Engineer: The target is hexitol phosphatase HxpB from Gammaproteobacteria, possibly a single domain of it: CCSEVSISPLFRWPNSVCHFMREAVALCKEQGLLVGLASASPLHMLEKVLTMFDLRDSFDALASAEKLPYSKPHPQVYLDCAAKLGVDPLTCVALEDSVNGMIASKAARMRSIVVPAPEAQNDPRFVLANVKLSSLTELTAKDLLG

The starting binder is an antibody Fv: VH: QVQLQESGPGLVKPSETLSLTCTVSGFSLRGSRFHWVRQAPGKGLEWLGVIVSRGYATYNTPFTSRLTISVDTSKNQFSLKLSSVTAADTAVYYCARVGSMRFDHWGQGTLVTVSS VL: EIVLTQSPDFQSVTPKEKVTITCRASQSIDTELHWYQQKPDQSPKLLIKHTSELVSGIPSRFSGSGSGTDFTLTINSLEAEDAATYYCQQYDQYPYTFGQGTKLEIK

In silico complex, binder last:
């Protein structure tokens, strides 16, 4: 299976989110999951940012919607990520912080775990997710494995 | 210390099935992707396919009808079967691990000759 | 499928000279390209990852650059041990593909 984490271009999240992302990816690896990144950012930007935070080697595939006709909420970037990982999308779980990302992952027929940005925590649209967390620190192996 | 080792018959007759096993030591098969790459004598590298530890495989297009890659996690092994071989399938076959989308560990390679 | 075309196919080079090997992709692969070195009777060895990142333990005379469809491997001061065949490889999408190879020989 794979775990996909969406990273905003230019790391719009606070720097502390990068630390929590390391812990989330480590948890996925402990469970034997492949980890992919599906983002609207160009691939070279994803490479650069992940290298800057010493996370590049933690990801097994990078997929960009930059050159796709439609970005999130269209599912294609998640489908591309699963294809690059070599796994069935139905076996995947996606971690997302946005409504559009959640919708894209559900349209790809993945499980969706959302960790909304603090200002969006009460958005009623997040009810579509399989799991909603207040912080990546709440992520558990049970959440990943279903 | 991570090692991959190919094993199998070095000679296969035309029209028969080429069968190879890669034995992995020094790490678990979980969380990695395992590839087969071949190289005909004097030629370049040709990617054949990949398998994940849960058994999902993806094959290079010319091989989709003839190639099967499988994994046995209890033995820390993954295998290749290529059916209906011809002289064109004579090559050194490498098993390899991909960590973070790059081939970071290769077996030593095993030459398989297809000849009557 | 993405075709990678290397140039030149072969080159005979004097030690200490600069060598440039190019790899052209049939469609954009952004920066998703690796370079490998293969010496006779050996498995390929990763030299440059992600277009330009030098792998630990590889001499600094090796460097890589490029993006999109045009990529370059450079050896700034060739040494005798660099005689080998060099391959580019894209990892943008399956099937993974390799360039046809560039063989370097020492004069």
């Amino acid at each position: 299976c794979c775990s996909e984490v969406s990273i905003s271009p230019l790391f719009r999240w606070p720097n502390s989110v990068c630390h929590f992302m390391r812990e989330a990816v480590a948890l996925c690896k402990e469970q034997g999951l492949l980890v992919g990144l599906a983002s609207a950012s160009p691939l070279h930007m994803l490479e650069k940012v992940l290298t800057m935070f010493d996370l590049r080697d933690s990801f097994d595939a990078l997929a960009s919607a930059e050159k796709l006709p439609y970005s999130k909420p269209h599912p294609q970037v998640y489908l591309d990520c699963a294809a690059k990982l070599g796994v069935d999308p139905l076996t995947c779980v996606a971690l997302e912080d946005s409504v559009n990302g959640m919708i894209a992952s559900k349209a790809a027929r993945m499980r969706s775990i959302v960790v909304p940005a603090p200002e969006a925590q009460n958005d009623p649209r997040f009810v579509l997710a399989n799991v909603k967390l207040s912080s990546l620190t709440e992520l558990t192996a049970k959440d990943l494995l279903g | 210390q991570v090692q991959l080792q190919e094993s199998g018959p070095g000679l296969v007759k035309p029209s028969e099935t080429l069968s190879l096993t890669c034995t992995v030591s020094g790490f678990s098969l979980r969380g990695s992707r395992f590839h087969w790459v071949r190289q005909a004598p004097g030629k370049g590298l040709e990617w054949l396919g990949v398998i994940v530890s849960r058994g999902y495989a993806t094959y290079n297009t010319p091989f989709t009808s003839r190639l099967t890659i499988s994994v046995d996690t209890s033995k820390n092994q993954f295998s290749l079967k290529l059916s209906s071989v011809t002289a064109a399938d004579t090559a050194v076959y490498y098993c390899a691990r991909v960590g973070s989308m790059r081939f970071d560990h290769w077996g030593q390679g095993t030459l398989v000759t297809v000849s009557s | 499928e993405i075709v990678l075309t290397q140039s030149p196919d072969f080159q005979s080079v004097t030690p200490k000279e600069k060598v440039t090997i190019t790899c052209r992709a049939s469609q954009s692969i952004d920066t998703e390209l690796h370079w490998y070195q293969q010496k006779p009777d050996q498995s390929p060895k990763l030299l440059i990852k992600h277009t330009s990142e030098l792998v630990s333990g590889i001499p600094s005379r090796f460097s890589g650059s490029g993006s999109g469809t045009d990529f370059t491997l450079t050896i700034n001061s060739l040494e005798a041990e660099d005689a080998a065949t060099y391959y580019c490889q894209q990892y943008d999408q399956y099937p993974y593909t390799f360039g046809q190879g560039t063989k370097l020989e020492i004069k």

Where do they meet?

Analyst: On a surface of loops, helices and strands. Both the complexes and the binding outcomes are computed predictions, with nothing measured. HC and LC mark the binder's heavy and light chains, each numbered sequentially.

HC R33 lies against target L34 and D60 and hydrogen-bonds to the backbone at D60 and K84, while HC M101 rests on target D60, A61 and L62. HC R102 and LC K49 form salt bridges with target D57, and the LC loops reach target L43, H44, E47, K67, K84 and G86.

Engineer: What happens with HC R102Y + LC Y91L?

Analyst: The pair is expected to hurt badly. It removes the charge that HC R102 offers target D57 and the hydrogen bond from LC Y91 to target E47. The mutant cannot be placed reliably on the target, and neither edit can be blamed alone. The start remains the baseline, the best design so far.

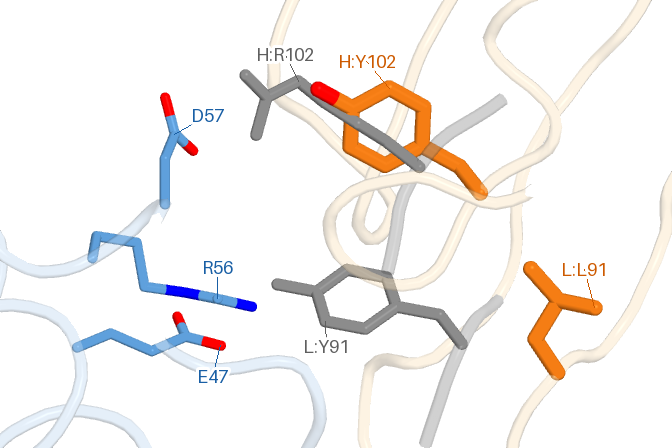
HC R102Y + LC Y91L beside target E47, R56 and D57, with old side chains gray, new ones orange and target residues blue. Only one of the repeated predictions is pictured each time, with dashes for its possible hydrogen bonds; some don't hold up in repeat predictions, and the text doesn't count them.

Engineer: And HC R33K + HC Y56T?

Analyst: A large loss is expected, with no dependable binding geometry. In the baseline, HC R33 in CDR-H1 grips the target backbone and HC Y56 in CDR-H2 leans on target D88. Lysine keeps the charge but lacks arginine's broad array of hydrogen-bond donors, and threonine lacks tyrosine's ring. Either could matter.

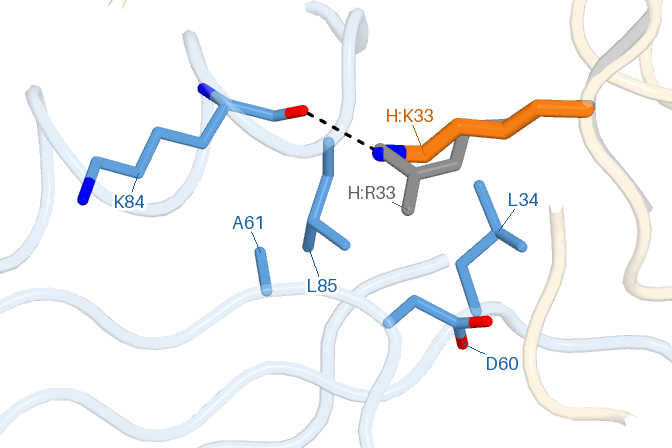
HC R33K with target L34, D60, A61, K84 and L85.

Engineer: What about LC T31E, in CDR-L1?

Analyst: It is expected to hurt. Threonine sits against target H44, which glutamate only grazes. Some polar contacts form elsewhere, but hydrogen bonds to target K67 and the L43 backbone go. Another acid may be unwelcome between LC D30 and LC E32, near target E47.

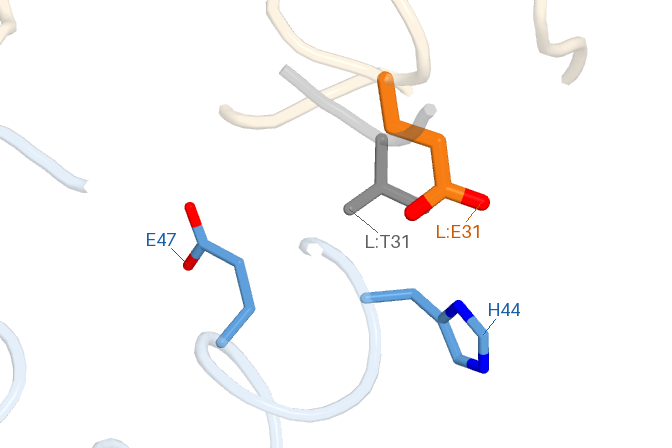
LC T31E beside target H44 and E47.

Engineer: How does HC R54N fare?

Analyst: This edit is expected to help, and it enters the baseline. Arginine in CDR-H2 rests on target C1, whereas asparagine hardly reaches it. HC R33 gains a hydrogen bond to the target L85 backbone, and LC D30 and LC E32 form salt bridges with target K67 and K84, respectively, although HC R30 and LC S28 lose contacts. The shorter side chain may let the binder settle better.

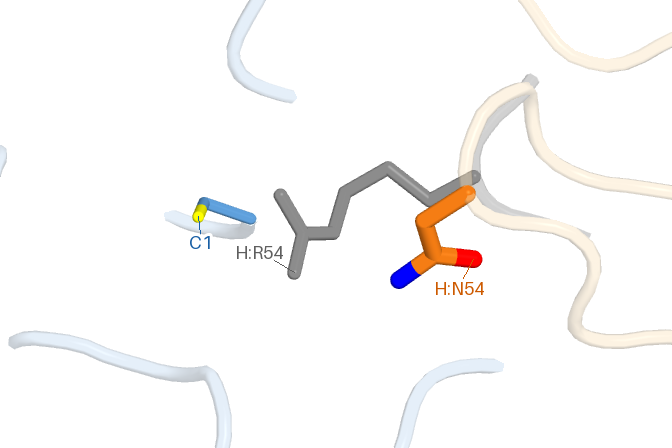
HC R54N with target C1.

Engineer: What does HC Y56K do on that baseline?

Analyst: It is expected to hurt severely. Tyrosine here covers target G86 and V87, while lysine merely brushes target C1. The binder shifts, and HC R33 loses its backbone bonds to target D60 and K84. The flat ring probably steadies the binder in a way a flexible, charged chain cannot.

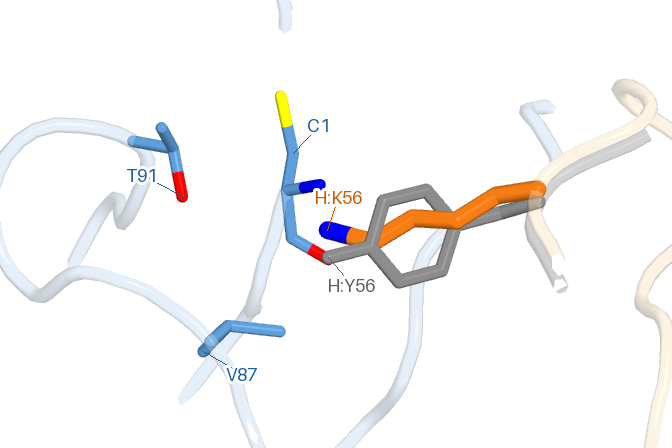
HC Y56K near target C1, V87 and T91, with the old binder overlaid on the new pose.

Engineer: And HC R33Y?

Analyst: Predicted binding suffers greatly. Arginine contacts target L34, D60 and L85 and bonds to the backbone at D60, K84 and L85. Tyrosine's lone hydroxyl is unlikely to replace that network, and the mutant has no trustworthy placement from which to read new contacts.

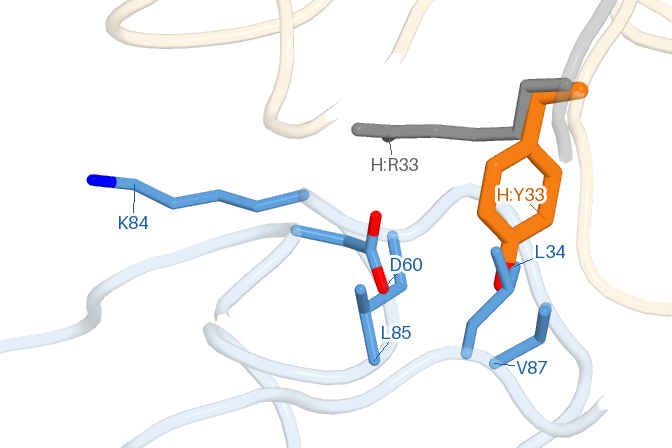
HC R33Y overlaid on the earlier pose, with target L34, D60, K84, L85 and V87.

Engineer: What about LC Y94F, in CDR-L3?

Analyst: It is expected to make little difference, so the baseline stays. Either ring lies on target G86. Elsewhere, HC R30 regains target Q31 and G32, while HC S100 and HC R102 let go of target D57, changes that may offset each other.

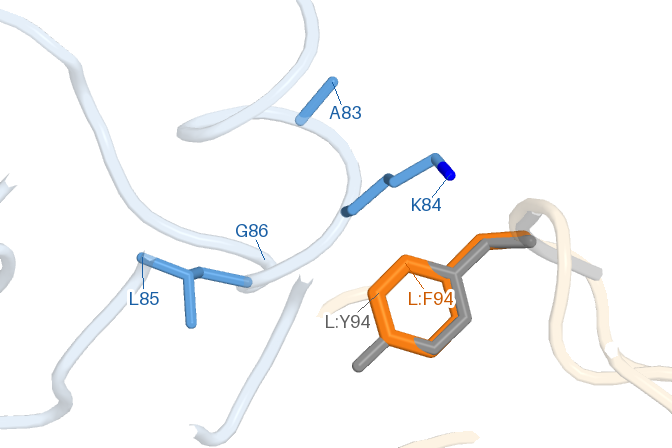
LC Y94F beside target A83, K84, L85 and G86.

Engineer: How about HC S53A?

Analyst: That is expected to help, and the mutant becomes the baseline. Neither serine nor alanine at this CDR-H2 position keeps contact with the target, but HC R30 gains a hydrogen bond to the target Q31 backbone. Any benefit is presumably indirect, perhaps through loop shape.

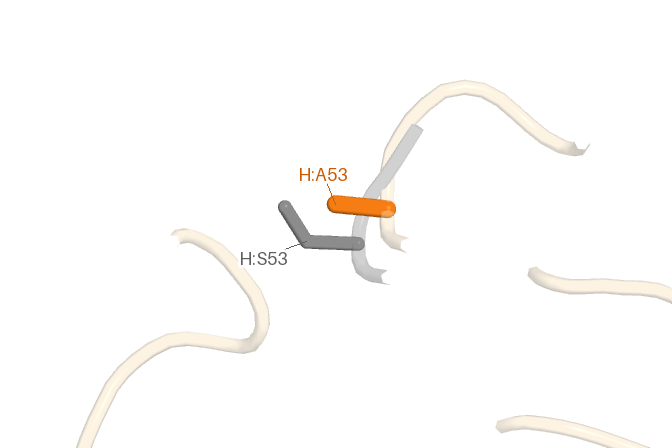
HC S53A, with no target residue close enough to draw.

Engineer: And LC Y94F with HC S53A in place?

Analyst: Here it is expected to hurt. The ring still covers target G86, but LC E32 comes close to the similarly charged target E47, and HC R33 no longer rests against target L85. The cost of removing the hydroxyl seems to depend on the surrounding design.

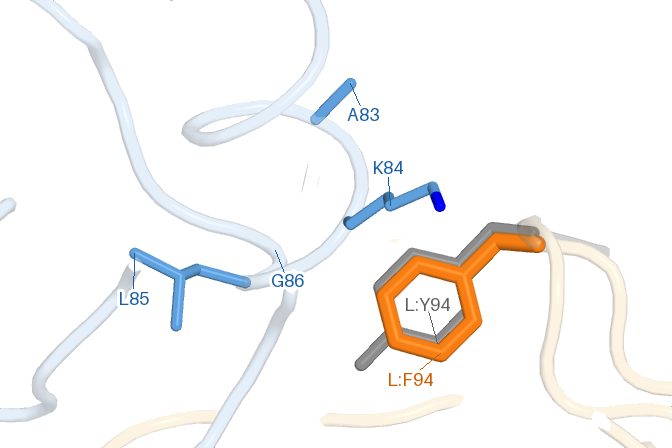
LC Y94F with target A83, K84, L85 and G86.

Engineer: What comes of HC F34W + LC D92N?

Analyst: Together they are expected to help, and both carry forward. Neither ring at HC position 34 touches the target steadily. LC D92 gives up its salt bridge to target K84, which asparagine only skims, while HC V52 gains contact with target V87. Tryptophan might brace the HC loops, but the contacts explain little, and neither edit can take the credit alone.

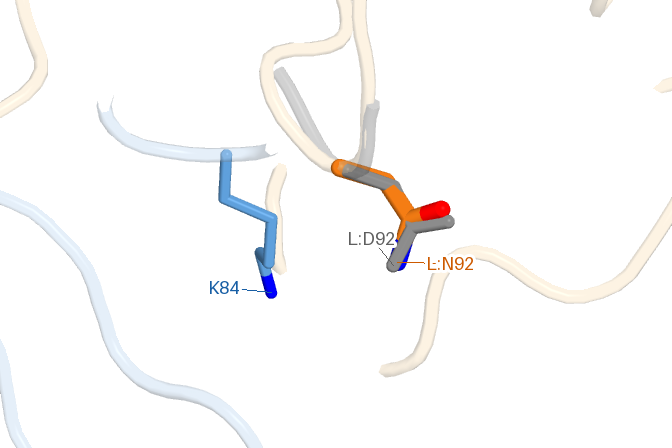
LC D92N beside target K84.

Engineer: What about HC V52R?

Analyst: Expect it to hurt a great deal. Valine fits against target V87. Arginine reaches target L34 as well, but HC G31 loses its backbone bond to target G32, and HC R33 loses its packing against target D60 and its bond to the L85 backbone. A long, charged side chain probably crowds this nonpolar patch.

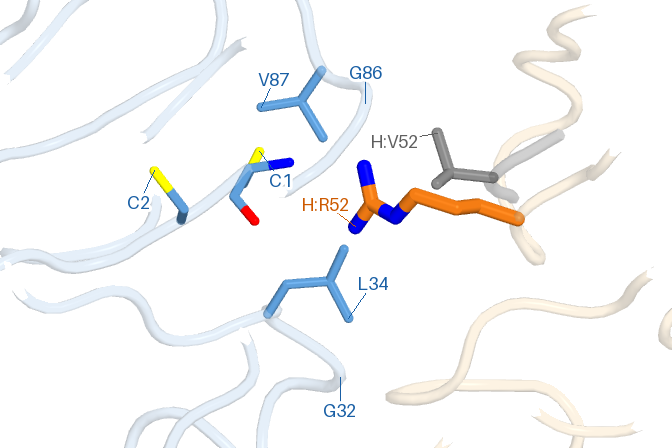
HC V52R among target C1, G32, L34, G86 and V87.

Engineer: And LC Y94I?

Analyst: A steep drop in binding is predicted. Tyrosine lies on target G86, whereas isoleucine makes only glancing contact with target A83, K84 and G86. Glycine leaves its backbone exposed, which likely suits a flat ring better than a branched side chain.

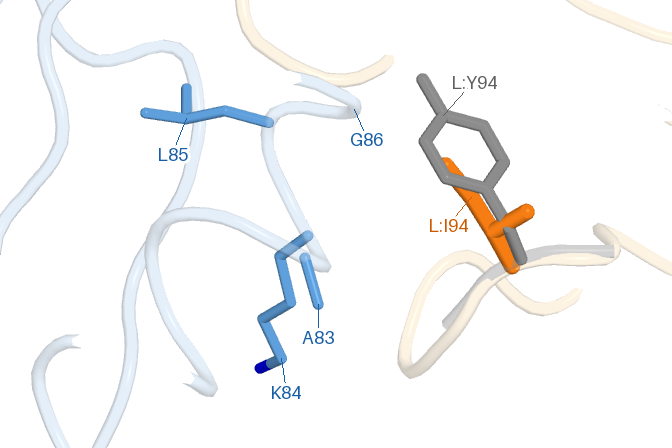
LC Y94I beside target A83, K84, L85 and G86.

Engineer: How does HC R30D + HC V52L fare?

Analyst: The combination is expected to hurt heavily. In the baseline, HC R30 touches target C1 and bonds to the Q31 backbone, and HC V52 meets target V87. Aspartate cannot donate that bond and leucine may be too bulky, but the mutant's placement is uncertain and the effects cannot be separated.

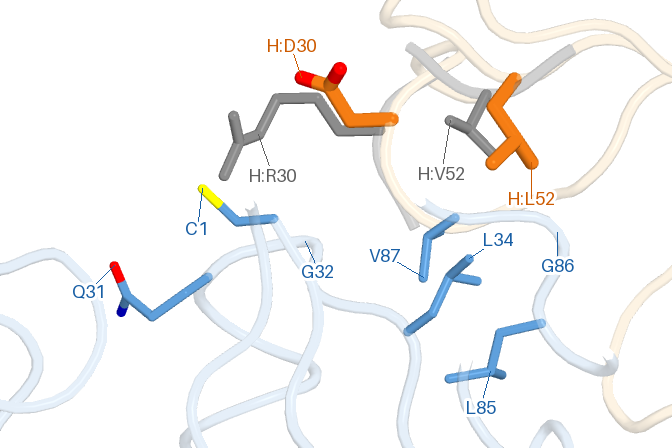
HC R30D + HC V52L with target C1, Q31, G32, L34 and V87.

Engineer: And HC R33Y on the current baseline?

Analyst: Again it is expected to hurt badly, leaving no credible complex. Arginine still bonds to the target backbone at D60, K84 and L85, and the intervening edits apparently do not make it dispensable.

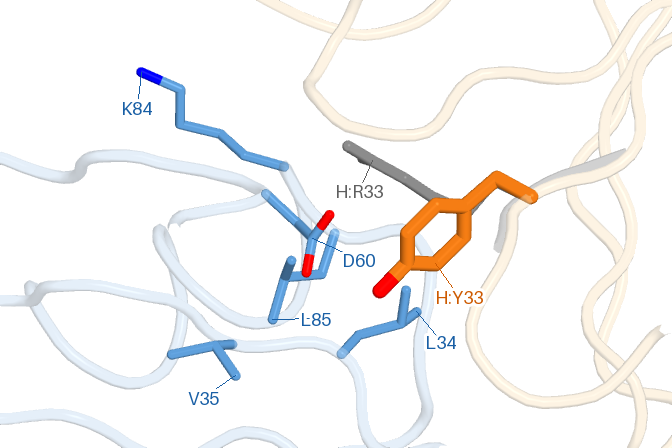
HC R33Y overlaid on the earlier pose, with target L34, V35, D60, K84 and L85.

Engineer: Which design comes out best?

Analyst: The one carrying HC F34W + HC S53A + HC R54N + LC D92N. It is predicted to bind far better than the start, with a confidently modeled interface: VH: QVQLQESGPGLVKPSETLSLTCTVSGFSLRGSRWHWVRQAPGKGLEWLGVIVANGYATYNTPFTSRLTISVDTSKNQFSLKLSSVTAADTAVYYCARVGSMRFDHWGQGTLVTVSS VL: EIVLTQSPDFQSVTPKEKVTITCRASQSIDTELHWYQQKPDQSPKLLIKHTSELVSGIPSRFSGSGSGTDFTLTINSLEAEDAATYYCQQYNQYPYTFGQGTKLEIK

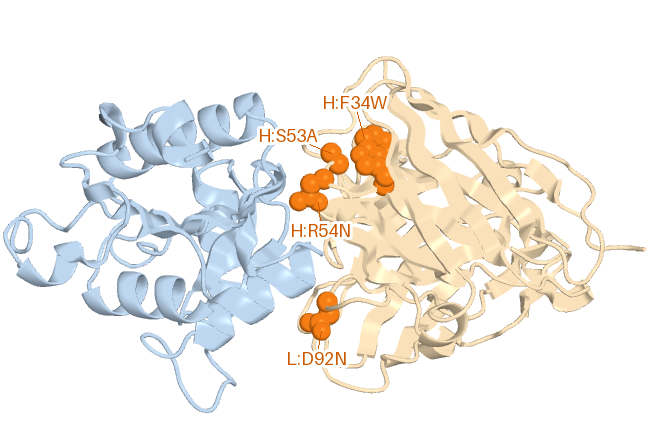
The whole final complex, with the target pale blue, the binder pale orange and side chains that differ from the start as orange spheres.

Engineer: So what does this target want from a binder?

Analyst: The predictions favor arginine at HC 33, bonding to the target backbone at D60, K84 and L85. They favor tyrosines at HC 56 and LC 94 against the loop around target G86, and a compact valine at HC 52 against target V87. Alanine at HC 53 and asparagine at HC 54 are preferred despite little direct contact, as is the pairing of HC W34 with LC N92.

In the final model, HC M101 also covers target F59 through L62, and LC D30, E32 and K49 pair with target K67, K84 and D57, respectively, though no mutant tests those positions.

The predictions argue against replacing HC R33, putting long positive side chains at HC 52 or 56, adding an acid at LC 31, or giving up the ring at LC 94. They also disfavor the pairs HC R102Y + LC Y91L and HC R30D + HC V52L.